Target, a bacterial DUF2795 domain-containing protein: MAELDDKDRKKLDTGQFALPEERKYPIPDESHARNALARVAQHGDEEQQREVREHVHERYPDVGS

Starting binder, a nanobody numbered sequentially along its chain: QVQLVESGGGLVQAGGSLRLSCAASGFDISSGSNYWYRQAPGKEREWVAAIIGRHGTARYADSVKGRFTISRDNAKNTVYLQMNSLKPEDTAVYYCNVYLFSRGGGDITYWGQGTQVTVSA

Structure prediction before any mutation:
Amino acid sequence: MAELDDKDRKKLDTGQFALPEERKYPIPDESHARNALARVAQHGDEEQQREVREHVHERYPDVGS
Amino acid sequence: QVQLVESGGGLVQAGGSLRLSCAASGFDISSGSNYWYRQAPGKEREWVAAIIGRHGTARYADSVKGRFTISRDNAKNTVYLQMNSLKPEDTAVYYCNVYLFSRGGGDITYWGQGTQVTVSA
Repeated sequence: MAELDDKDRKKLDTGQFALPEERKYPIPDESHARNALARVAQHGDEEQQREVREHVHERYPDVGS
Repeated sequence: QVQLVESGGGLVQAGGSLRLSCAASGFDISSGSNYWYRQAPGKEREWVAAIIGRHGTARYADSVKGRFTISRDNAKNTVYLQMNSLKPEDTAVYYCNVYLFSRGGGDITYWGQGTQVTVSA
């Protein structure tokens, strides 16, 4: 489980979130990015899933392919 | 030199409309994700709308769905926010923001200076 606690999430730059506008789905490394894809598939709407996928692919092109 | 310049703000009566523009120079606006935020006095900045990546999928905060439309004109390198059915609670400074997610490094974000929108009762 690559989930960060509240203190660690506050240290992340907003751009290290796959939904930066909501500061949701931290992707500071590939392990967190894979977790973000799994979590958004379970909990996110279609638009959130597309945004997370787009931002994960831009930063970690091999993740989720 | 990279710039984002907002325009189109002003004073409008409740129920009215405004169109905000965010003109980019120095980079291709379609290569990232584009956001509108707003900040009312004494409140935290909040997200309003987004147009995501090269696909251009639009997303909206619940408070503006059905009233606001984000769009992008790649030929003009400009993002727009059409605001209809304006309410006094929409009063805020509106900021354009762009995120460019890069491989192997730091993310690049750009902010405009903001444009004031005031909606009178």

The target site includes a helical stretch bearing Glu47, Glu51, Glu54, His55, Glu58 and Arg59, a loop carrying Pro20, Glu21 and Glu22, and a segment from Asp13 to Gly15. All structures and binding effects here are computed, not measured. Each variant changes the parent sequence, meaning the best binder so far, which at first has no reliably modelled position on the target.

Is Arg54→Pro + Phe101→Tyr harmful or helpful? Harmful, the prediction says. The changes stiffen the binder's CDR2 loop, remove a positive charge and add a hydroxyl in CDR3. Neither parent nor variant docks convincingly, so no contact explains the decline.

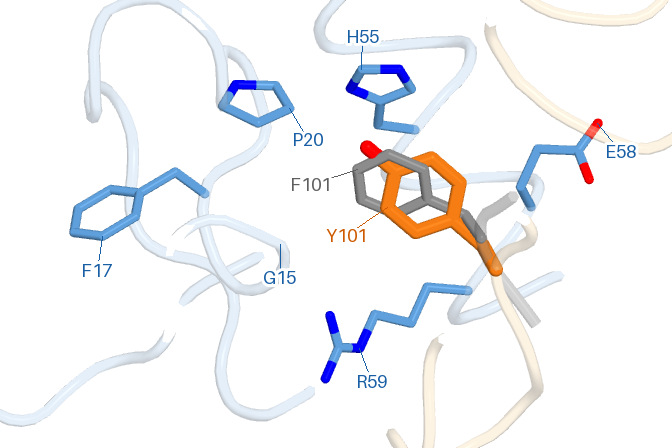
Phe101→Tyr near target Gly15, Pro20 and His55, with the old side chain gray, the new one orange and target residues blue. Only one of the repeated predictions is pictured each time, with dashes for its possible hydrogen bonds; some don't hold up in repeat predictions, and the text doesn't count them.

Does Tyr35→Glu + Phe101→Gln affect how the binder binds the target? It seems to: predicted binding weakens. Aromatic rings in CDR1 and CDR3 give way to polar side chains, one of them acidic. That may suit an acidic site poorly, but there is still no dependable model to check.

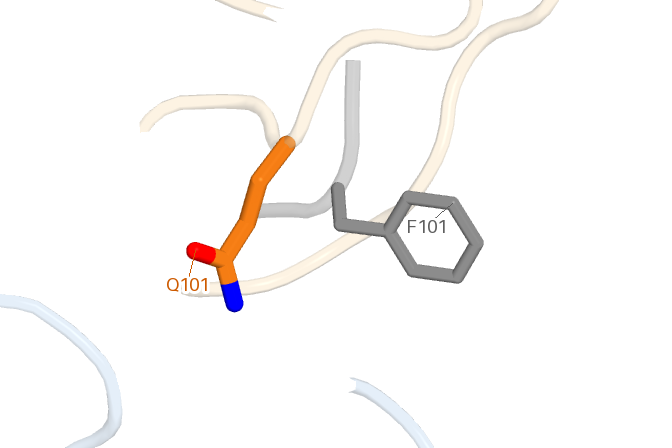
Phe101→Gln, with the old binder laid onto the new pose and no target residue close enough to draw.

Is the interaction likely to be reinforced by Tyr99→Thr? No, it is likely undermined. Threonine offers this CDR3 position much less nonpolar surface, though with docking still uncertain, any lost packing is conjecture.

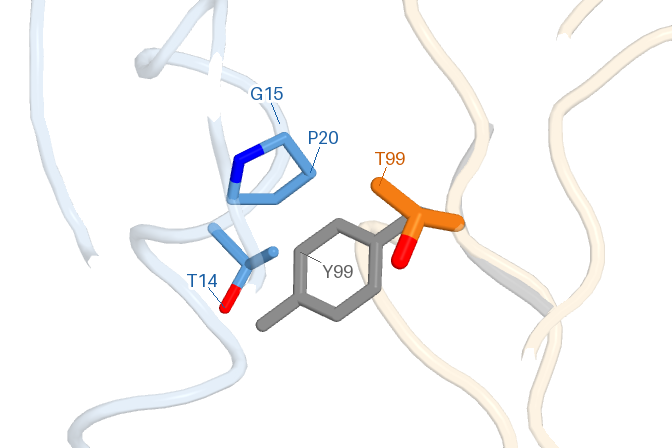
Tyr99→Thr near target Thr14, Gly15 and Pro20, with the old binder laid onto the new pose.

Following Ser102→Arg + Asp107→Ser, how does the binder compare with its parent? It is predicted to bind better, and both CDR3 changes are carried forward. A credible complex now appears, in which binder Ser107 rests against target Gly15 and binder Arg102 grazes target Arg59. These contacts are modest, so the benefit may come from a more positive binder facing many glutamates.

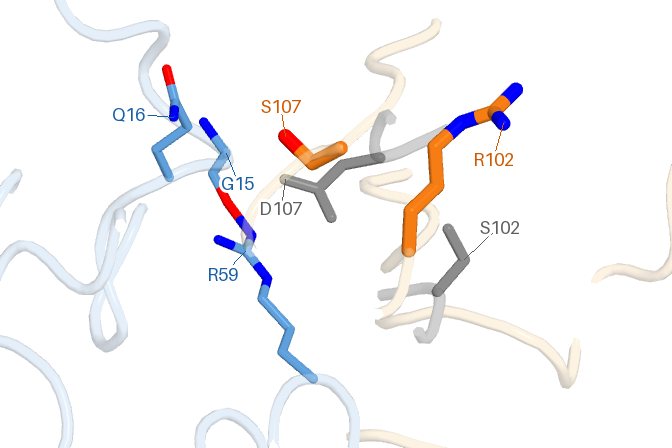
Asp107→Ser and Ser102→Arg beside target Gly15, Gln16 and Arg59.

Would Tyr35→Trp + Tyr99→Ser + Gly105→Glu + Thr109→Leu strengthen the grip? No, the modelled grip weakens greatly, and the docking becomes unreliable. In the parent, Tyr35 lies against target Pro20 and Glu21 and hydrogen-bonds to Glu51, while Tyr99 covers target Thr14, Gly15 and Pro20. Binder Gly105 makes backbone hydrogen bonds to target Gln16, Arg59 and Tyr60, and binder Thr109 just reaches target Gly15. With so much disturbed, no single change can be blamed.

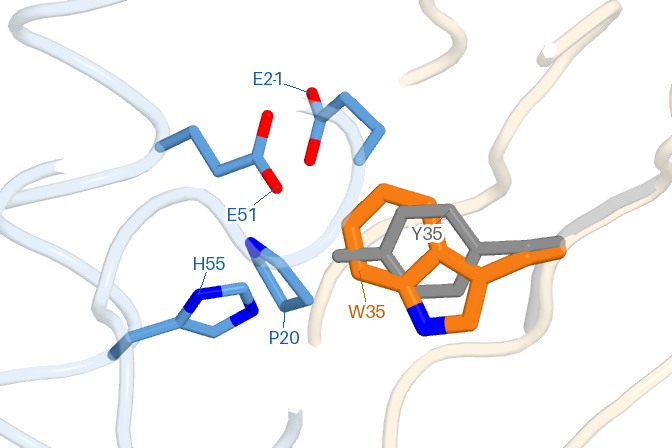
Tyr35→Trp near target Pro20, Glu21 and Glu51, with the variant laid onto the earlier design's pose.

Is Tyr99→Ile harmful or helpful? Helpful, by prediction, and it joins the parent sequence. Isoleucine meets the same target residues as tyrosine: Thr14, Gly15 and Pro20. Binder Ser107 gains a hydrogen bond to target Arg59, while binder Phe101 leaves target Glu58 and binder Gly105 loses its bond to target Tyr60. Given threonine's earlier showing, this patch seems to favor a medium-sized, fully nonpolar side chain.

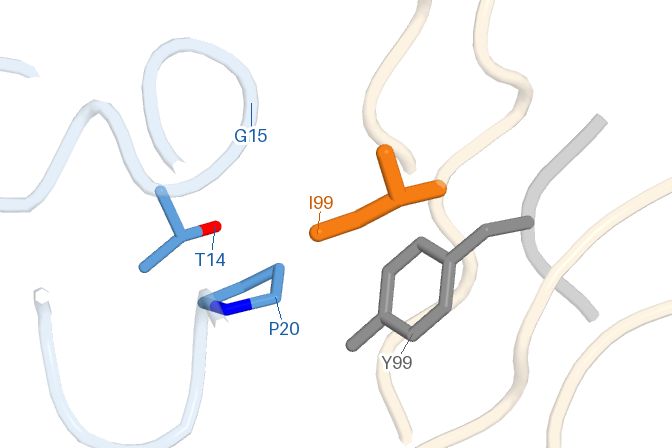
Tyr99→Ile against target Thr14, Gly15 and Pro20.

Does Ala50→His + Arg59→Ile affect binding? It seems to: predicted binding weakens sharply, and no trustworthy complex remains. Binder Arg59, in CDR2, forms salt bridges with target Glu21, Glu22, Glu47 and Glu51 in the parent, which isoleucine cannot do. That is the likelier cause, although histidine also adds bulk where binder Ala50 makes no lasting contact.

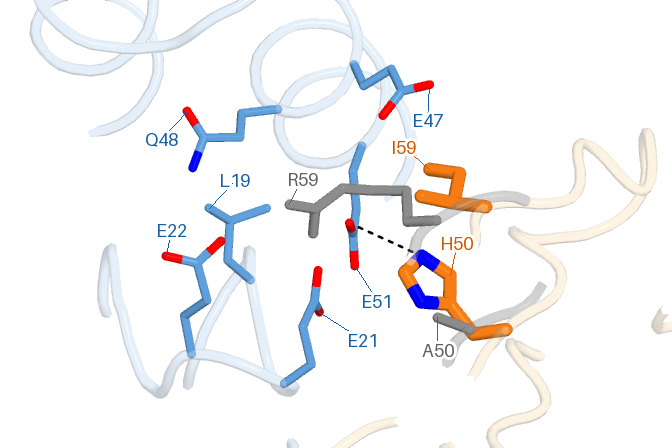
Arg59→Ile and Ala50→His near target Glu21, Glu22, Glu47 and Glu51.

Is the interaction likely to be reinforced by Asn34→Thr + Ile52→Thr + Gly53→Ala + His55→Tyr? Yes, likely reinforced, and all four are kept. Binder Ile52 lies against target Glu51, Glu54 and His55; threonine keeps the Glu51 contact and hydrogen-bonds to Glu54. Binder positions 53 and 55, previously just brushing that glutamate, now bond to it through their backbones, as does binder Arg54, and the Tyr55 side chain leans on it.

Binder Arg59 trades its salt bridge with target Glu47 for packing against Gln48, and binder position 34 has no steady contact either way. Surrounding a carboxylate with hydrogen-bond donors plausibly explains the gain, but the credit belongs to the group.

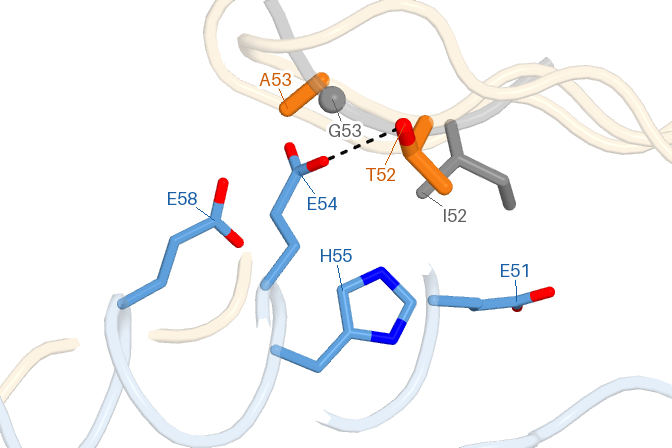
Ile52→Thr and Gly53→Ala beside target Glu51, Glu54 and His55.

Following Ile99→Met + Arg103→Met, how does the binder compare with its parent? It is predicted to bind comparably, so the parent stays. Binder Met99 keeps isoleucine's contacts with target Gly15 and Pro20 and also reaches Thr14. Binder Met103 sits on target Pro61 as arginine does, suggesting that this contact needs a long side chain more than a charge.

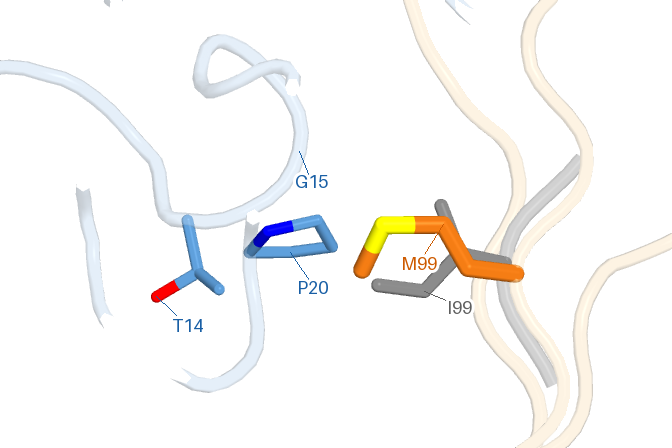
Ile99→Met against target Thr14, Gly15 and Pro20.

Would Thr57→Ile + Arg59→Gly strengthen the grip? No, the computed grip weakens. Binder position 57 shifts its packing from target Glu47 to Arg50. Glycine at binder position 59 only skims target Glu47, giving up the salt bridges to Glu21, Glu22 and Glu51, which is probably the main cost.

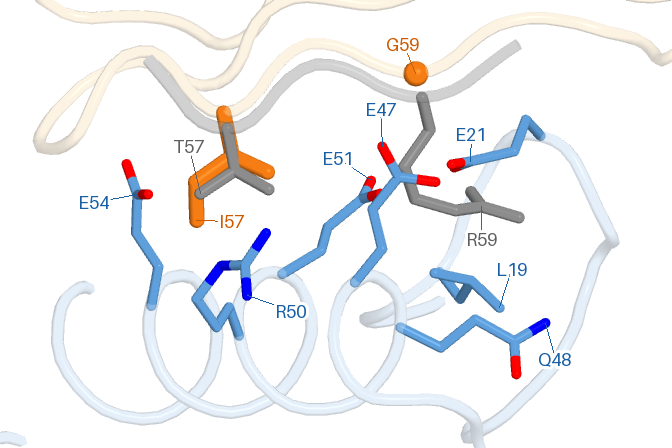
Arg59→Gly and Thr57→Ile near target Glu21, Glu47, Arg50 and Glu51.

Is Thr52→Val + Arg59→Val + Ile99→Val + Ser107→Tyr harmful or helpful? Very harmful, the prediction says, and the binder no longer docks reliably. Valines can supply neither Thr52's hydrogen bond to target Glu54 nor binder Arg59's salt bridges. Binder position 99 also shrinks, and a large ring replaces the serine bonded to the backbone of target Gly15. Any of these could contribute.

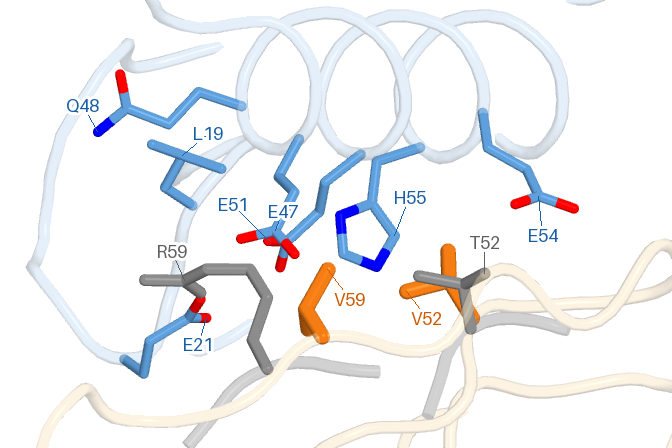
Arg59→Val and Thr52→Val near target Glu21, Glu51 and Glu54.

Does Ser107→Asp affect binding? It doesn't appear to in the model, and serine stays. Aspartate still touches target Gly15 but swaps the hydrogen bond to its backbone for a salt bridge with target Arg59, which in turn loses its bond to binder Gly106. The exchange looks even, hinting that Arg102 mattered more in the earlier pair, though the parent has changed since.

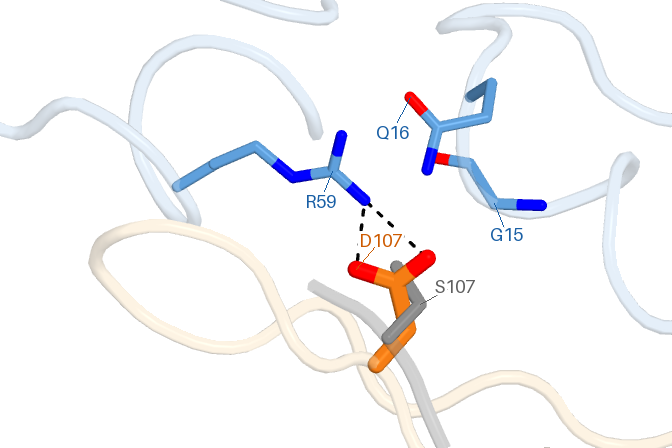
Ser107→Asp beside target Gly15, Gln16 and Arg59.

Is the interaction likely to be reinforced by Arg102→Asp + Ser107→Gln? No, it is likely undermined badly. Binder Gln107 stays on target Gly15 but hydrogen-bonds to target Arg59 instead. Binder position 102 goes from grazing target Glu58 and Arg59 to grazing only the latter. Such small shifts do not explain the drop; reversing a positive charge near an acidic helix might.

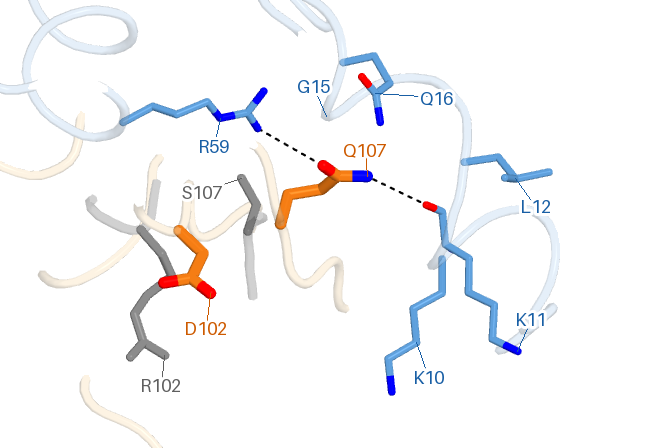
Ser107→Gln and Arg102→Asp near target Gly15, Gln16 and Arg59.

Following Thr52→Arg + Arg59→His, how does the binder compare with its parent? It is predicted to bind far worse, with no dependable docking. Histidine is shorter than arginine and mostly uncharged, a poor substitute among target Glu21, Glu22 and Glu51. The new arginine at binder position 52 evidently does not compensate, and may be too large for threonine's place beside target Glu51 and Glu54.

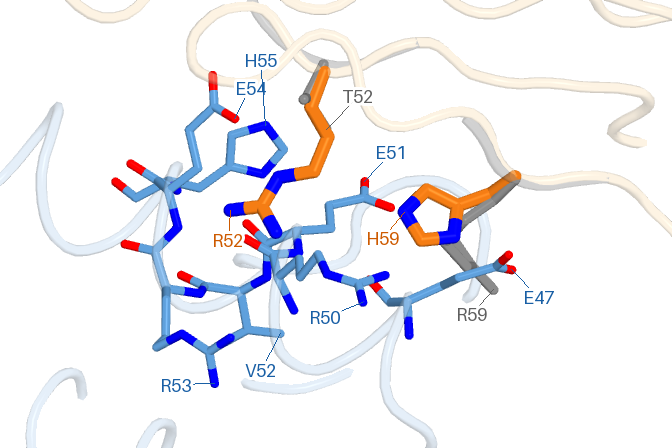
Arg59→His and Thr52→Arg near target Glu47, Glu51 and Glu54, with the variant laid onto the earlier design's pose.

Would Thr52→Asn + Gly106→Asn strengthen the grip? No, the modelled grip weakens. Binder Asn52 hydrogen-bonds to target Glu54 and Glu58, and binder Thr57 gains a bond to Glu54. However, position 52 stops packing on target Glu51, and binder Ala53 and Arg54 lose their backbone bonds to Glu54. Binder position 106 also loses its backbone bond to target Arg59. The new bonds apparently do not repay those displaced.

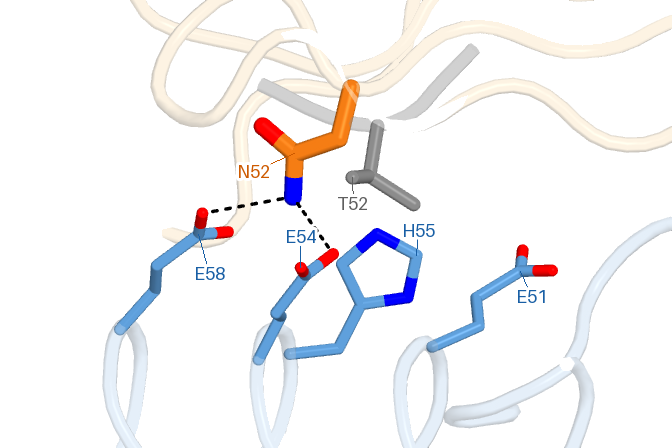
Thr52→Asn beside target Glu51, Glu54 and Glu58.

Is Ile99→Tyr + Gly105→Gln harmful or helpful? Harmful, by prediction. Binder Tyr99 adds target Thr14 to its contacts with Gly15 and Pro20, but binder Phe101 moves off target Pro20, Ile27 and His55 toward Glu58 and Arg59. Binder position 105 loses its light touch on target Arg59 and Tyr60. The larger ring may crowd Phe101, which would fit the earlier preference for isoleucine.

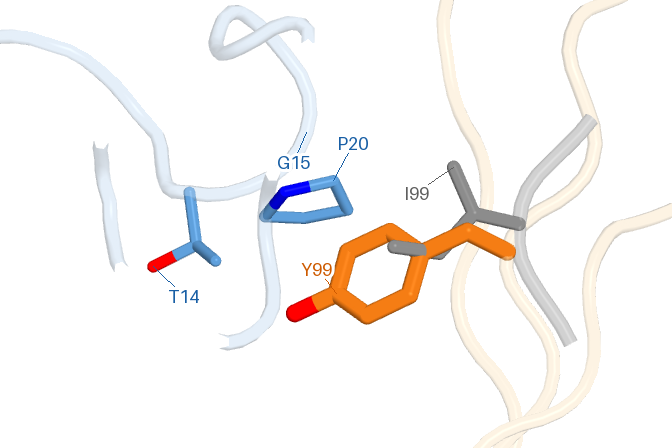
Ile99→Tyr against target Thr14, Gly15 and Pro20.

Does Gly56→Val + Thr109→Gln affect binding? It seems to: predicted binding improves, and both changes are kept. Neither old residue has a steady contact. Binder Val56 now brushes target Glu54, while the longer Gln109 hydrogen-bonds to target Asp13 and Thr14. Binder Tyr37 gains contact with target Glu21, and binder Ser107 loses its bond to target Gly15. Glutamine's reach is a plausible explanation, but it is not tested alone.

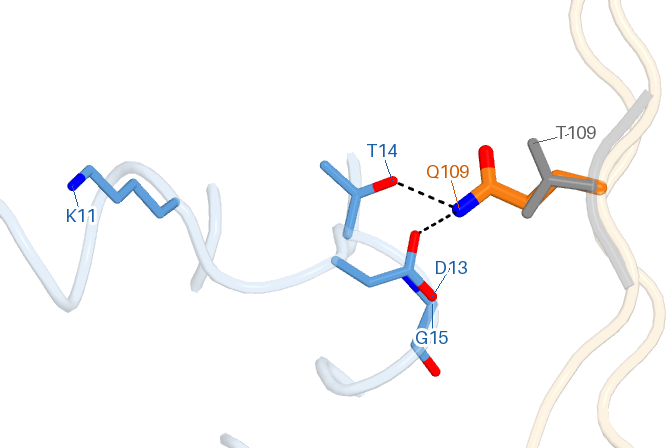
Thr109→Gln beside target Asp13, Thr14 and Gly15.

Is the interaction likely to be reinforced by Gly106→Asn + Ile108→Glu? No, it is likely left as is, and the parent stays. Binder position 108 has no steady contact in either form. Position 106 again loses its backbone bond to target Arg59, perhaps offset by binder Ser107 bonding to that arginine and to Gly15. This tolerance points toward Asn52 as the costlier change in the earlier asparagine pair.

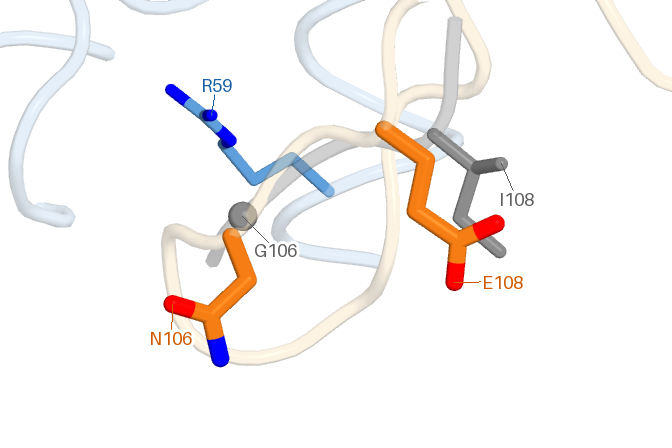
Gly106→Asn and Ile108→Glu, with target Arg59.

The best design carries Asn34→Thr + Ile52→Thr + Gly53→Ala + His55→Tyr + Gly56→Val + Tyr99→Ile + Ser102→Arg + Asp107→Ser + Thr109→Gln. It has a confidently modelled interface and is predicted to bind far better than the start.

Its sequence is: QVQLVESGGGLVQAGGSLRLSCAASGFDISSGSTYWYRQAPGKEREWVAAITARYVTARYADSVKGRFTISRDNAKNTVYLQMNSLKPEDTAVYYCNVILFRRGGGSIQYWGQGTQVTVSA

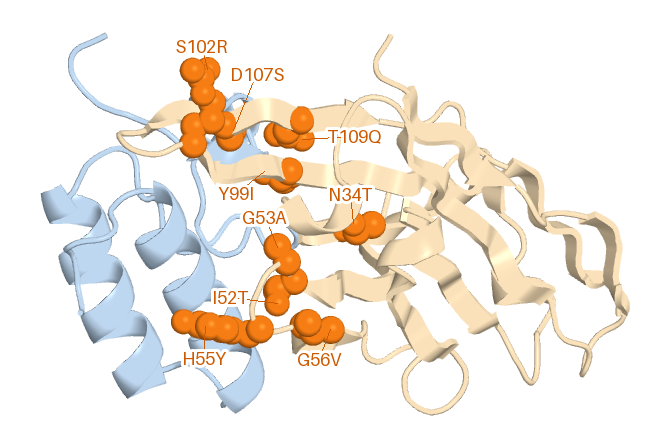
The whole final complex, with the target pale blue, the binder pale orange and side chains that differ from the start as orange spheres.

The predictions favor a binder that meets this target's glutamates with positive charge and hydrogen-bond donors. Binder Arg59 bridges target Glu21, Glu22 and Glu51, and every variant replacing it fares worse, though always with other changes present. Binder Tyr35 bonds to target Glu51, while framework Tyr37 and Trp47 rest on Glu21. Target Glu54 is best served by a small donor, Thr52, and the backbone of binder residues 53 to 55, with binder Arg54 also pairing with target Glu58.

Around target Pro20, the predictions favor nonpolar packing: isoleucine or perhaps methionine at binder position 99, beside a Phe101 that also reaches target Ile27 and His55. At the edge, they favor glutamine at binder position 109 for target Asp13 and Thr14, and accept serine or aspartate at 107. They argue against giving up the binder's arginines at 59 and 102, enlarging position 52, or placing threonine or tyrosine at 99.